Researcher: The target is phage baseplate assembly protein V from Pseudomonadota, possibly just one domain of it: MSAAPFFGKYRGTVVNNIDPLQIGRIQAMVPDVAGLIPSSWAMPCVPVAGINMGVFTVPPIGAGVWMEFERGDPDYPIWVGGYWGSAAETPLLAHAVPPGL

The starting antibody Fv, numbered sequentially along each chain, is: VH: EVKLVESGGGLVKPGGSLKLSCAASGFDFSISATSWVRQTPEKRLEWVATILPGEDAAYSLDSVKGRFTFFRDNARNTLYLQMSSLRSEDTAMYFCSRRDFITFDTYWGQGTLVTVSS VL: DVLMTQTPLSLPVGLGDQASISCRSSQSLVFGNFIDNLEWYLQKPGQSPKLLIYKASNRASGVPDRFSGSGSGTDFTLKISRVEAEDLGVYYCFQGLHTPSTFGGGTKLEIK

In silico complex, binder last:
């Protein structure tokens, strides 16, 4: 019998961002999927990618990431975006007061 | 060098409270996974909780939820465990530990003894 | 909860002897491309536990090669090829794949 698939988005925490293939992969802790064991290397879902073109951004260790799994298979994780855990984690400039008011 | 030092243990009556500390040095506290593990008088080891890097909430045993509160203070490089409604089965040596998932290096403190007895 | 059962509970040995410790889990520890997520710890007298083996068979940094881990799925073995005095203490297996994380009951390695 196969394991149940993991569809949808799961919260993860980055625990390793030193991808030996240098293609923006990370390992994350996803407790709802695999307890306190790091995931397989998760492929980045970036806004755009092509030969010598695209957005290359690697989240730091401790960052919150949204995880998905290719066809629900937990051996093929994808990190698909980030999240902040609180307002204190957000960039300071996101809260700037507009000038002239 | 990596160093973890637990403190705050002692003798307390059932229903009482204690606050444990784990002072850490020699590693980047903000990027480490840190855990509490306790050892009973019978020498059984029991995982209690883990706090992941970048998170404030802990993953913990159901039996301690609502009684134990876990904190991390990155500015002081210190973990805290606030214990309340203590029971005799909470009697143990409490260790803190740290793991680096890049290298898989794992370090434990020396422990602090909590005794819950009438 | 995943039950981790170690045998034997006590293992008397002579120095230089081979030692073998068994750990069985109530559920499979395989996750992530057939990786067995089983760890072994040694607690020497008066000390805190120290990691010996991770992912069933990988020695942690600084662990002598006389220690070897094997097994898969639910059945795991730690072997010590020639026991030295510094190897004495209590050995624990551990799993973190299934929440809550759980330890085995321990195996005390002691001199006959």
């Amino acid at each position: 019998m196969s394991a149940a698939p993991f569809f949808g988005k799961y919260r993860g925490t980055v625990v390793n961002n030193i991808d030996p293939l240098q293609i923006g992969r990370i390992q994350a802790m996803v407790p709802d999927v695999a307890g306190l064991i790091p995931s397989s290397w998760a492929m980045p879902c970036v806004p755009v990618a092509g030969i010598n073109m695209g957005v290359f951004t690697v989240p730091p260790i401790g960052a919150g990431v949204w995880m998905e799994f290719e066809r629900g298979d937990p051996d093929y994780p994808i990190w698909v975006g980030g999240y902040w855990g609180s307002a204190a984690e957000t960039p300071l400039l996101a809260h700037a007061v507009p000038p002239g008011l | 060098e990596v160093k973890l030092v637990e403190s705050g243990g002692g003798l307390v009556k059932p229903g009482g409270s204690l606050k444990l500390s784990c002072a850490a040095s020699g590693f980047d506290f903000s990027i480490s996974a840190t855990s509490w593990v306790r050892q009973t008088p019978e020498k059984r080891l029991e995982w209690v909780a883990t706090i992941l890097p970048g998170e404030d909430a802990a993953y913990s045993l159901d039996s301690v939820k609502g009684r134990f509160t876990f904190f991390r203070d990155n500015a002081r490089n210190t973990l805290y465990l606030q214990m309340s409604s203590l029971r005799s089965e909470d009697t143990a040596m409490y260790f803190c530990s740290r793991r680096d998932f890049i290298t898989f290096d794992t370090y434990w403190g020396q422990g602090t003894l909590v005794t819950v007895s009438s | 909860d995943v039950l981790m059962t170690q045998t034997p509970l006590s293992l008397p040995v002579g120095l230089g002897d081979q030692a073998s410790i068994s750990c069985r889990s109530s559920q499979s520890l395989v996750f992530g491309n057939f990786i067995d997520n089983l760890e072994w710890y040694l607690q020497k007298p008066g000390q805190s536990p120290k990691l010996l083996i991770y992912k069933a068979s990988n020695r942690a940094s600084g662990v002598p090669d006389r220690f070897s881990g094997s097994g898969s799925g639910t059945d795991f073995t730690l072997k010590i090829s020639r026991v030295e005095a510094e190897d004495l203490g209590v050995y624990y297996c551990f799993q973190g794949l299934h929440t809550p994380s759980t330890f085995g009951g321990g195996t005390k390695l002691e001199i006959k």

Modeller: All structures and outcomes here are computed predictions of the interface, not measurements.

Researcher: Summarise the predicted effect of heavy-chain Ile31→Thr on binding.

Modeller: Binding is predicted to be about unaltered. In CDR-H1, Ile31 rests against target Ile61, which the smaller threonine only grazes. That hydrophobic contact seems to contribute little, and the starting design remains the running best.

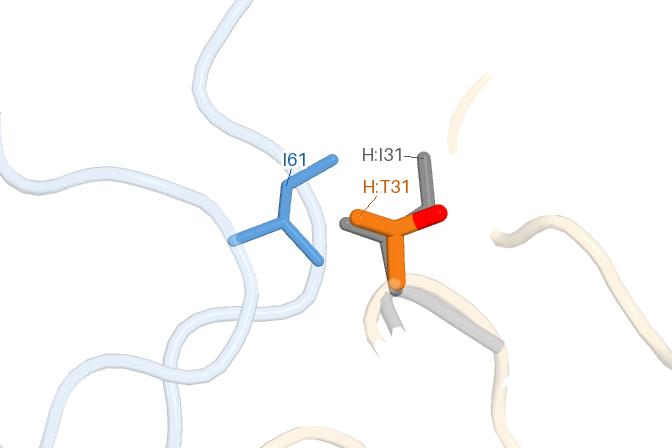
Heavy-chain Ile31→Thr beside target Ile61, with the old side chain gray, the new one orange and target residues blue. These views use one predicted model apiece and draw its polar contacts as dashes; only those that persist from model to model count as bonds in the text.

Researcher: Will light-chain Gly96→Asn let the binder engage the target more strongly?

Modeller: No, about as strongly, by prediction. This CDR-L3 position makes a backbone-to-backbone hydrogen bond with target Leu36. Asparagine keeps it and adds packing on that leucine, but placing a polar amide beside a hydrophobic side chain may cancel the benefit.

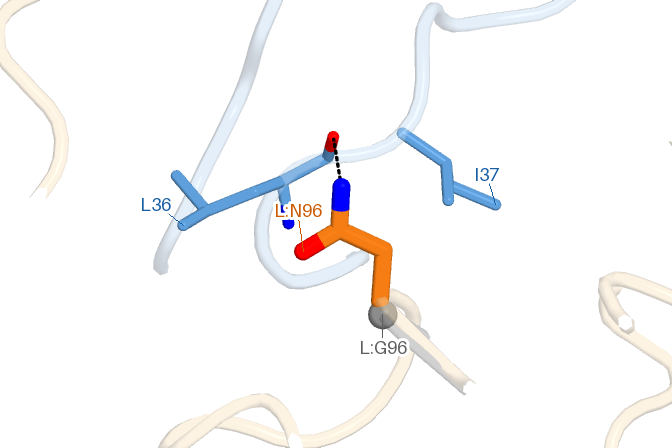
Light-chain Gly96→Asn with target Leu36 and Ile37.

Researcher: Where does heavy-chain Tyr59→Val stand relative to the running best?

Modeller: Level with it in the predictions. Valine still meets target Pro31 from CDR-H2, so an aromatic ring appears unnecessary. Nearby, heavy-chain Glu55 loses its hydrogen bond to target Thr13 and lies against target Gly85, close to the like charge of target Glu89.

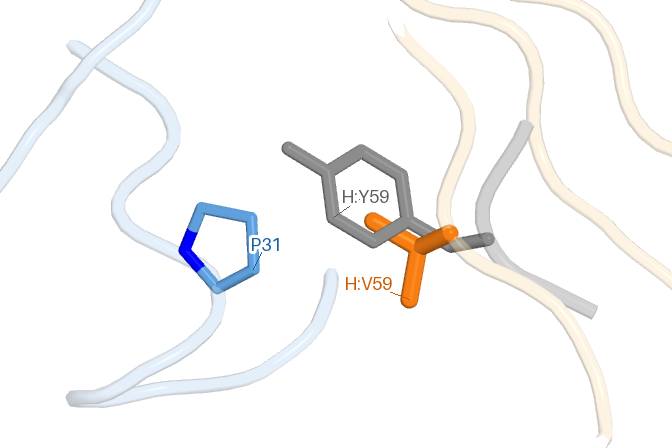
Heavy-chain Tyr59→Val with target Pro31.

Researcher: Would light-chain Gly96→Ala bind better or worse than the running best?

Modeller: Better, as modelled, and it becomes the running best. Alanine keeps the backbone hydrogen bond and packs against target Leu36, while heavy-chain Ile102 gains contact with target Ile18. Asparagine also reached Leu36, so the advantage may lie in filling the space with a small, nonpolar group.

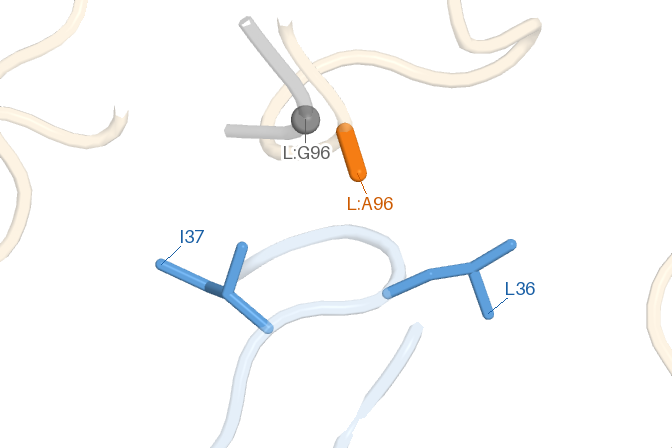
Light-chain Gly96→Ala with target Leu36 and Ile37.

Researcher: What is the expected consequence of heavy-chain Ile31→Tyr + Pro53→Asn?

Modeller: Reduced binding is predicted. Tyrosine covers target Ile61 and Gly62. In CDR-H2, however, Pro53 lay against target Val15, Ile61 and Gly62, and asparagine trades those contacts for hydrogen bonds to target Thr13 and Tyr83. Surrounding contacts shift too, with heavy-chain Glu55 losing its bond to Thr13. The new polar bonds may not repay the lost packing, though neither substitution is isolated.

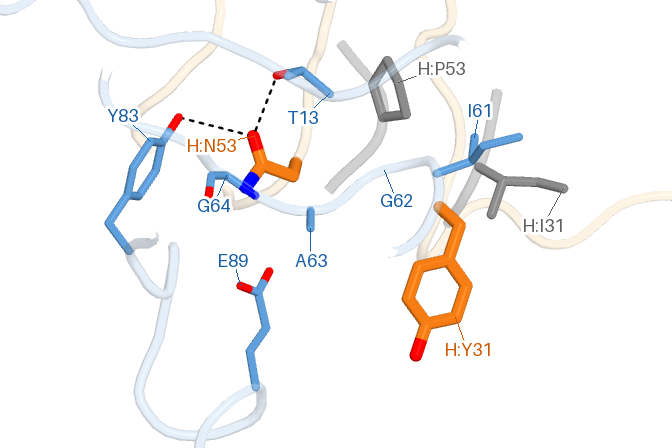
Heavy-chain Pro53→Asn + Ile31→Tyr near target Thr13, Ile61, Gly62 and Tyr83, with the old binder laid onto the new pose.

Researcher: Will heavy-chain Phe104→Leu + light-chain Asn37→Met strengthen binding?

Modeller: No, it is predicted to weaken. Phe104 in CDR-H3 only brushed target Pro38, and leucine makes no lasting contact. In CDR-L1, methionine packs against target Ile37 as asparagine did. Heavy-chain Ile102 loses target Ile18, but these small changes do not clearly explain the decline.

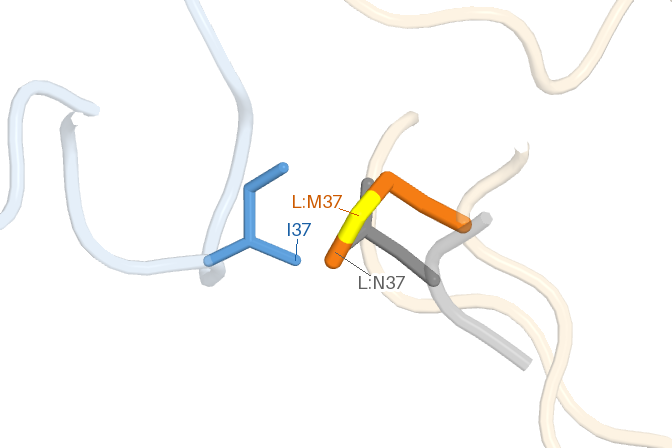
Light-chain Asn37→Met with target Ile37.

Researcher: How does heavy-chain Leu52→Asp + light-chain Asn37→Leu compare with the running best?

Modeller: It falls far behind in the predictions, with no reliable placement on the target, so its contacts are unknown. Leu52 in CDR-H2 had rested on target Thr13 and Met29, and Asn37 on target Ile37. Burying a carboxylate against methionine would plausibly be costly, but the light-chain substitution may contribute.

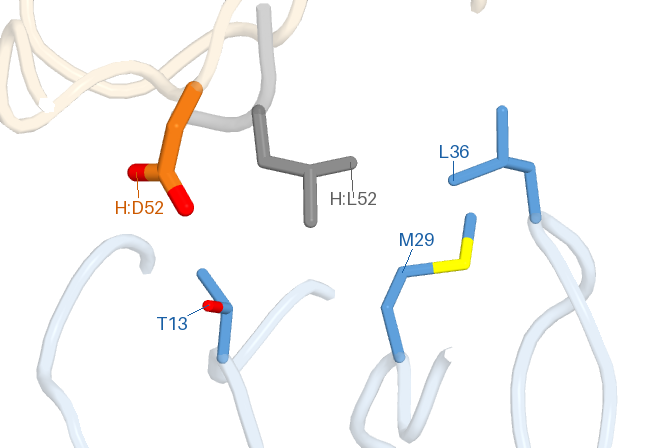
Heavy-chain Leu52→Asp near target Thr13, Met29 and Leu36, with the mutant laid onto the earlier design's pose.

Researcher: Would heavy-chain Phe101→Asn bind better or worse?

Modeller: Worse, as computed. From CDR-H3, the phenylalanine spans target Val15, Met29 and Pro38. Asparagine loses Val15 and scarcely reaches the other two, and neighbouring contacts with target Thr13 and Ile18 also fall away. This hydrophobic patch seems to need nonpolar cover that a short amide cannot provide.

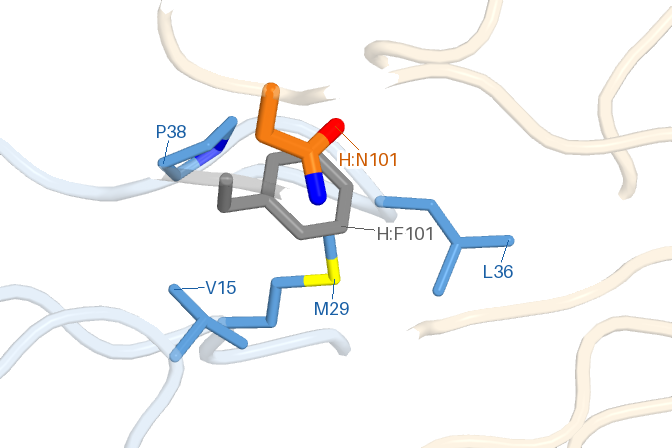
Heavy-chain Phe101→Asn with target Val15, Met29, Leu36 and Pro38.

Researcher: Summarise the prediction for heavy-chain Ile31→Thr + Glu55→Gly + light-chain Asn37→Tyr + Ala96→Gly.

Modeller: Reduced binding is expected. Thr31 and Tyr37 still meet target Ile61 and Ile37, respectively. But Gly55 gives up the CDR-H2 hydrogen bond to target Thr13, and both light-chain position 96 and heavy-chain framework Trp47 stop packing on target Leu36. Heavy-chain Ile102 also leaves target Asn16 and Ile18. Undoing the helpful alanine probably accounts for part of the loss.

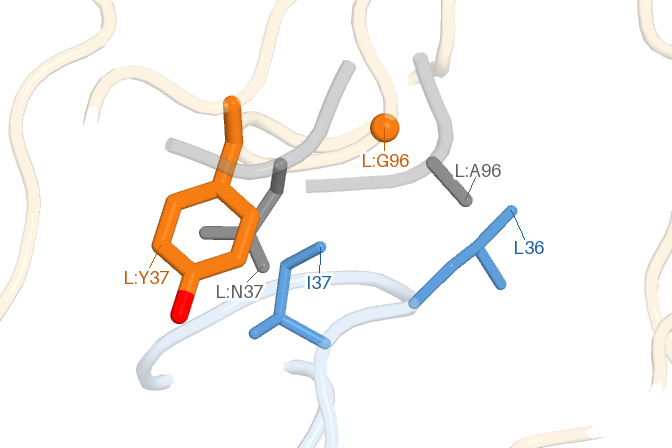
Light-chain Ala96→Gly + Asn37→Tyr with target Leu36 and Ile37.

Researcher: Will heavy-chain Thr50→Val + Leu52→Tyr give a firmer hold on the target?

Modeller: No, a far weaker one is predicted. Valine preserves the CDR-H2 contact with target Leu36. Tyrosine keeps target Met29 but swaps Thr13 for Pro31, while heavy-chain Pro53 loses target Val15 and Ile61, and Glu55 loses its hydrogen bond. The larger ring may displace the loop, although the valine cannot be ruled out.

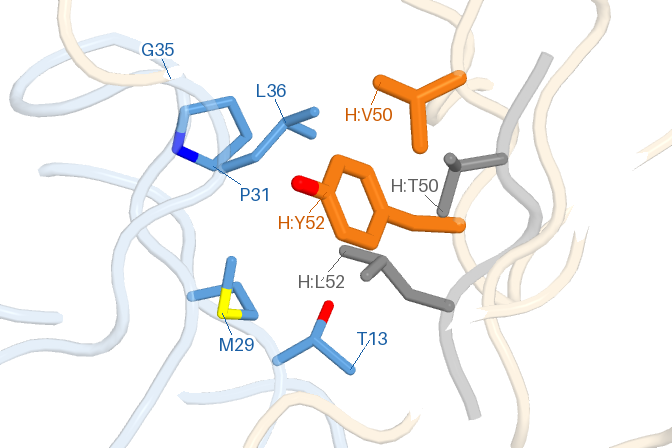
Heavy-chain Leu52→Tyr + Thr50→Val with target Thr13, Met29, Pro31, Gly35 and Leu36.

Researcher: Where does heavy-chain Asp56→Asn + light-chain Asn33→Asp + Leu97→Arg + Ser101→Arg stand?

Modeller: Far behind the running best, by prediction. In CDR-L1, Asn33 made a backbone hydrogen bond to target Asp75; aspartate loses it, perhaps through charge repulsion. In CDR-L3, Arg97 keeps the backbone bond to target Gly35 but drops leucine's packing on Ala34 and Ile37. Arg101 gains a hydrogen bond and packing with target Leu36, while Ala96 loses its packing there. Asn56 in CDR-H2 merely skims target Gly85. No single cause can be picked out.

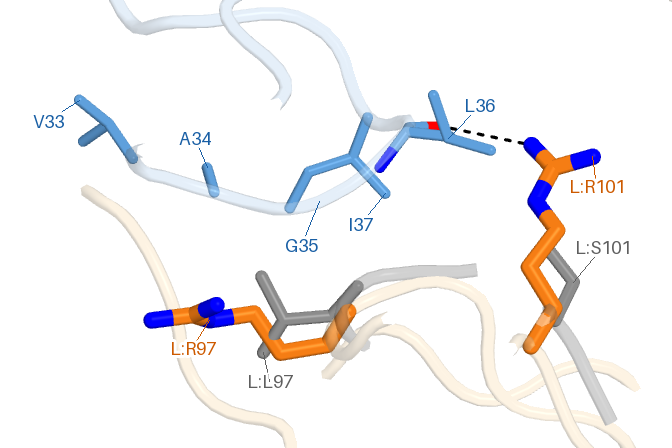
Light-chain Leu97→Arg + Ser101→Arg along target Val33, Ala34, Gly35, Leu36 and Ile37.

Researcher: Would light-chain Thr99→Leu bind better or worse?

Modeller: Neither; the prediction is about the same, so it is not kept. Leucine turns a glancing CDR-L3 contact with target Gly35 and Leu36 into real packing. Meanwhile heavy-chain Pro53 and Ile102 lose target Val15 and Ile18, which may offset the gain.

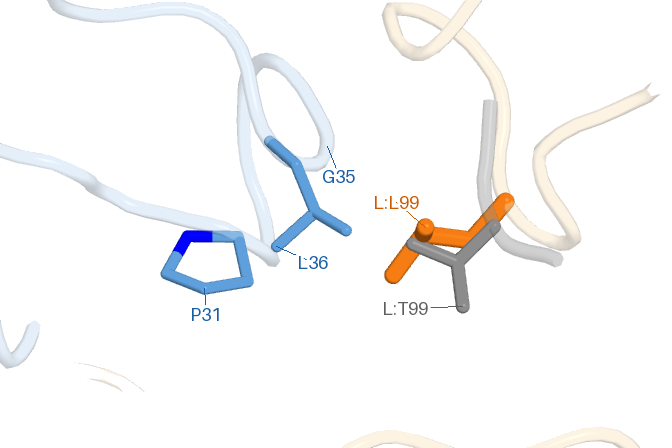
Light-chain Thr99→Leu with target Pro31, Gly35 and Leu36.

Researcher: What follows for binding from heavy-chain Phe101→Pro + light-chain Leu97→Arg?

Modeller: Little change is predicted. Proline still covers target Val15, Met29 and Pro38, suggesting that nonpolar contact matters more here than aromaticity. Arg97 loses target Ala34 but keeps Ile37 and the Gly35 bond, and adds a hydrogen bond to the Val33 backbone. Some CDR-H2 contacts are lost. Arginine at 97 is therefore tolerable in at least this combination.

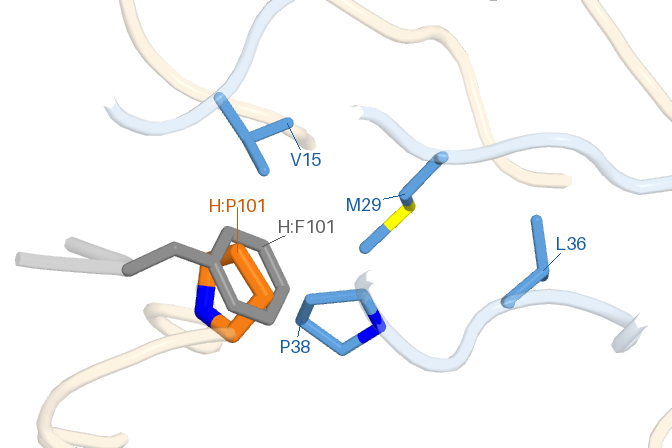
Heavy-chain Phe101→Pro with target Val15, Met29, Leu36 and Pro38.

Researcher: Will heavy-chain Glu55→Arg + light-chain Phe31→Leu + Asp36→Asn + Thr99→Leu engage the target more strongly?

Modeller: Yes, more strongly as modelled, and all four enter the running best. Arg55 gives up the bond to target Thr13 and just reaches target Glu89, now with a complementary charge. In CDR-L1, Leu31 keeps target Val33, Ala34 and Pro74 and exchanges Ile37 for Phe6, while position 36 stays clear of the target. Leu99 again packs on target Gly35 and Leu36. It was neutral alone, so the gain probably needs at least one of the others.

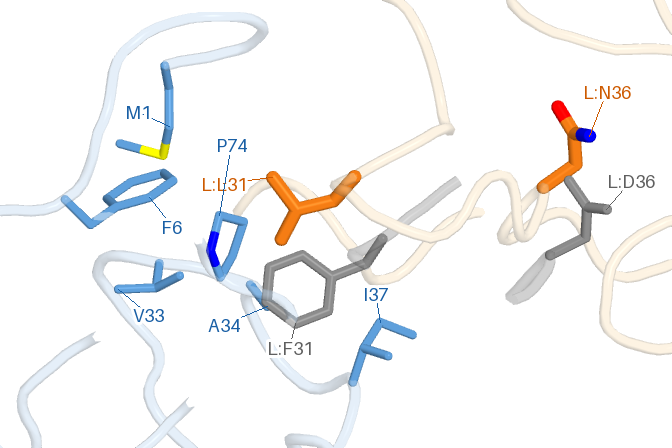
Light-chain Phe31→Leu + Asp36→Asn near target Phe6, Val33, Ala34, Ile37 and Pro74.

Researcher: How does heavy-chain Gly54→Ile + Phe101→Ser + light-chain Ala96→Ser + Ser101→Tyr rank against the running best?

Modeller: Far behind it in the predictions, and no trustworthy bound arrangement emerges. The serines replace nonpolar groups that covered target Val15, Met29, Pro38 and Leu36. Isoleucine in CDR-H2 and tyrosine in CDR-L3 add bulk where small residues only brushed target Gly62 and Leu36. Either lost packing or crowding could be responsible.

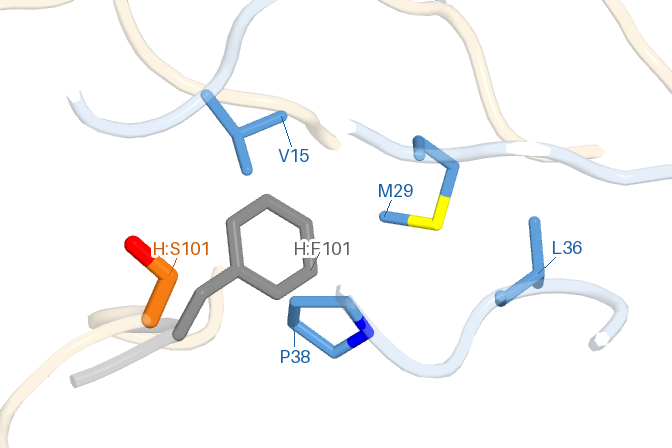
Heavy-chain Phe101→Ser near target Val15, Met29, Leu36 and Pro38, with the mutant laid onto the earlier design's pose.

Researcher: Would heavy-chain Asp56→Gly + Phe101→Tyr + Ile102→Thr + Phe104→Gln bind better or worse?

Modeller: About the same, as computed, so the running best stands. Tyrosine holds target Met29 and Pro38 but not Val15, and Thr102 in CDR-H3 retains only a faint contact with target Asn16. Positions 56 and 104 make no lasting contact before or after. Keeping a ring over most of the hydrophobic patch may be enough.

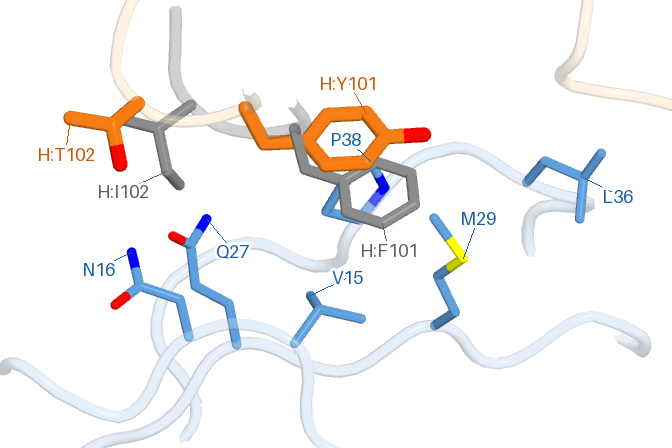
Heavy-chain Phe101→Tyr + Ile102→Thr near target Val15, Asn16, Met29 and Pro38.

Researcher: Summarise the expected effect of light-chain Asn37→Ala + Ser101→Pro.

Modeller: Enhanced binding is predicted, and both are kept. Alanine still packs on target Ile37, and proline, like serine, only brushes target Leu36. The new contacts arise elsewhere: light-chain Asn33 adds a hydrogen bond to target Asp75, light-chain Phe34 settles against that aspartate, and heavy-chain Arg55 bonds to the target Gly62 backbone. A smaller side chain and a stiffer CDR-L3 may help the loops seat, but their effects cannot be separated.

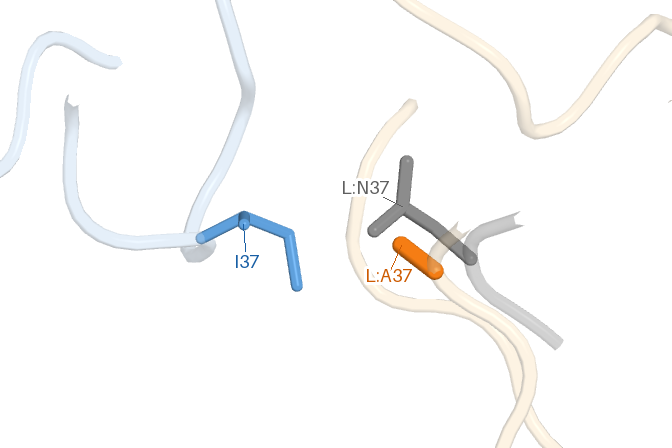
Light-chain Asn37→Ala with target Ile37.

Researcher: Which design is best overall?

Modeller: That last mutant, predicted to bind far better than the start, with a confidently modelled interface. It carries heavy-chain Glu55→Arg and light-chain Phe31→Leu + Asp36→Asn + Asn37→Ala + Gly96→Ala + Thr99→Leu + Ser101→Pro.

Its sequence is: VH: EVKLVESGGGLVKPGGSLKLSCAASGFDFSISATSWVRQTPEKRLEWVATILPGRDAAYSLDSVKGRFTFFRDNARNTLYLQMSSLRSEDTAMYFCSRRDFITFDTYWGQGTLVTVSS VL: DVLMTQTPLSLPVGLGDQASISCRSSQSLVLGNFINALEWYLQKPGQSPKLLIYKASNRASGVPDRFSGSGSGTDFTLKISRVEAEDLGVYYCFQALHLPPTFGGGTKLEIK

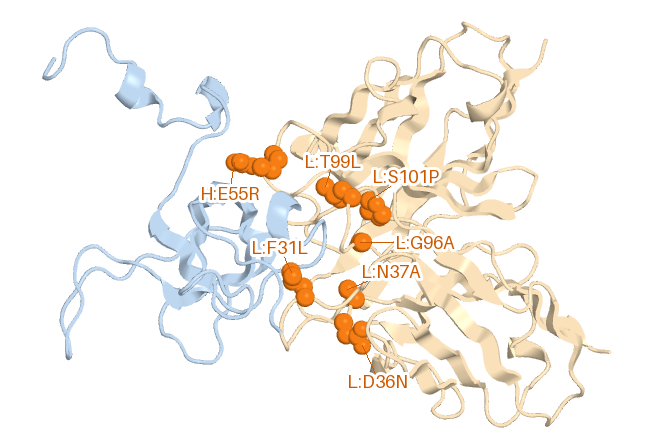
The whole final complex, with the target pale blue, the binder pale orange and side chains that differ from the start as orange spheres.

Researcher: What does this target want from a binder?

Modeller: The predictions favor nonpolar cover on two areas. One is the target stretch from Val33 to Ile37. Light-chain positions 96 and 97 hydrogen-bond to its backbone, while light-chain Leu31, Leu97 and Leu99 and heavy-chain Trp47 and Thr50 pack around it. Alanine at light-chain 96 is the only gain traced to a single substitution. The other area is target Val15, Met29 and Pro38, which suits phenylalanine at heavy-chain 101, or proline or tyrosine in the combinations tried. Heavy-chain Leu52 and Pro53 extend that cover towards target Thr13 and Ile61.

At the edges, the predictions favor partners for the target's acidic residues. In the final model, heavy-chain Arg55 forms a salt bridge with target Glu89 and hydrogen bonds to Tyr83 and Gly62, and light-chain Asn33 bonds to target Asp75. Heavy-chain 31 and 59 tolerate smaller side chains.

The predictions argue against short polar residues at heavy-chain 101. Less certainly, because these came only in combinations, they disfavor charge or extra bulk at heavy-chain 52, an acid at light-chain 33, and large side chains at light-chain 37 and 101.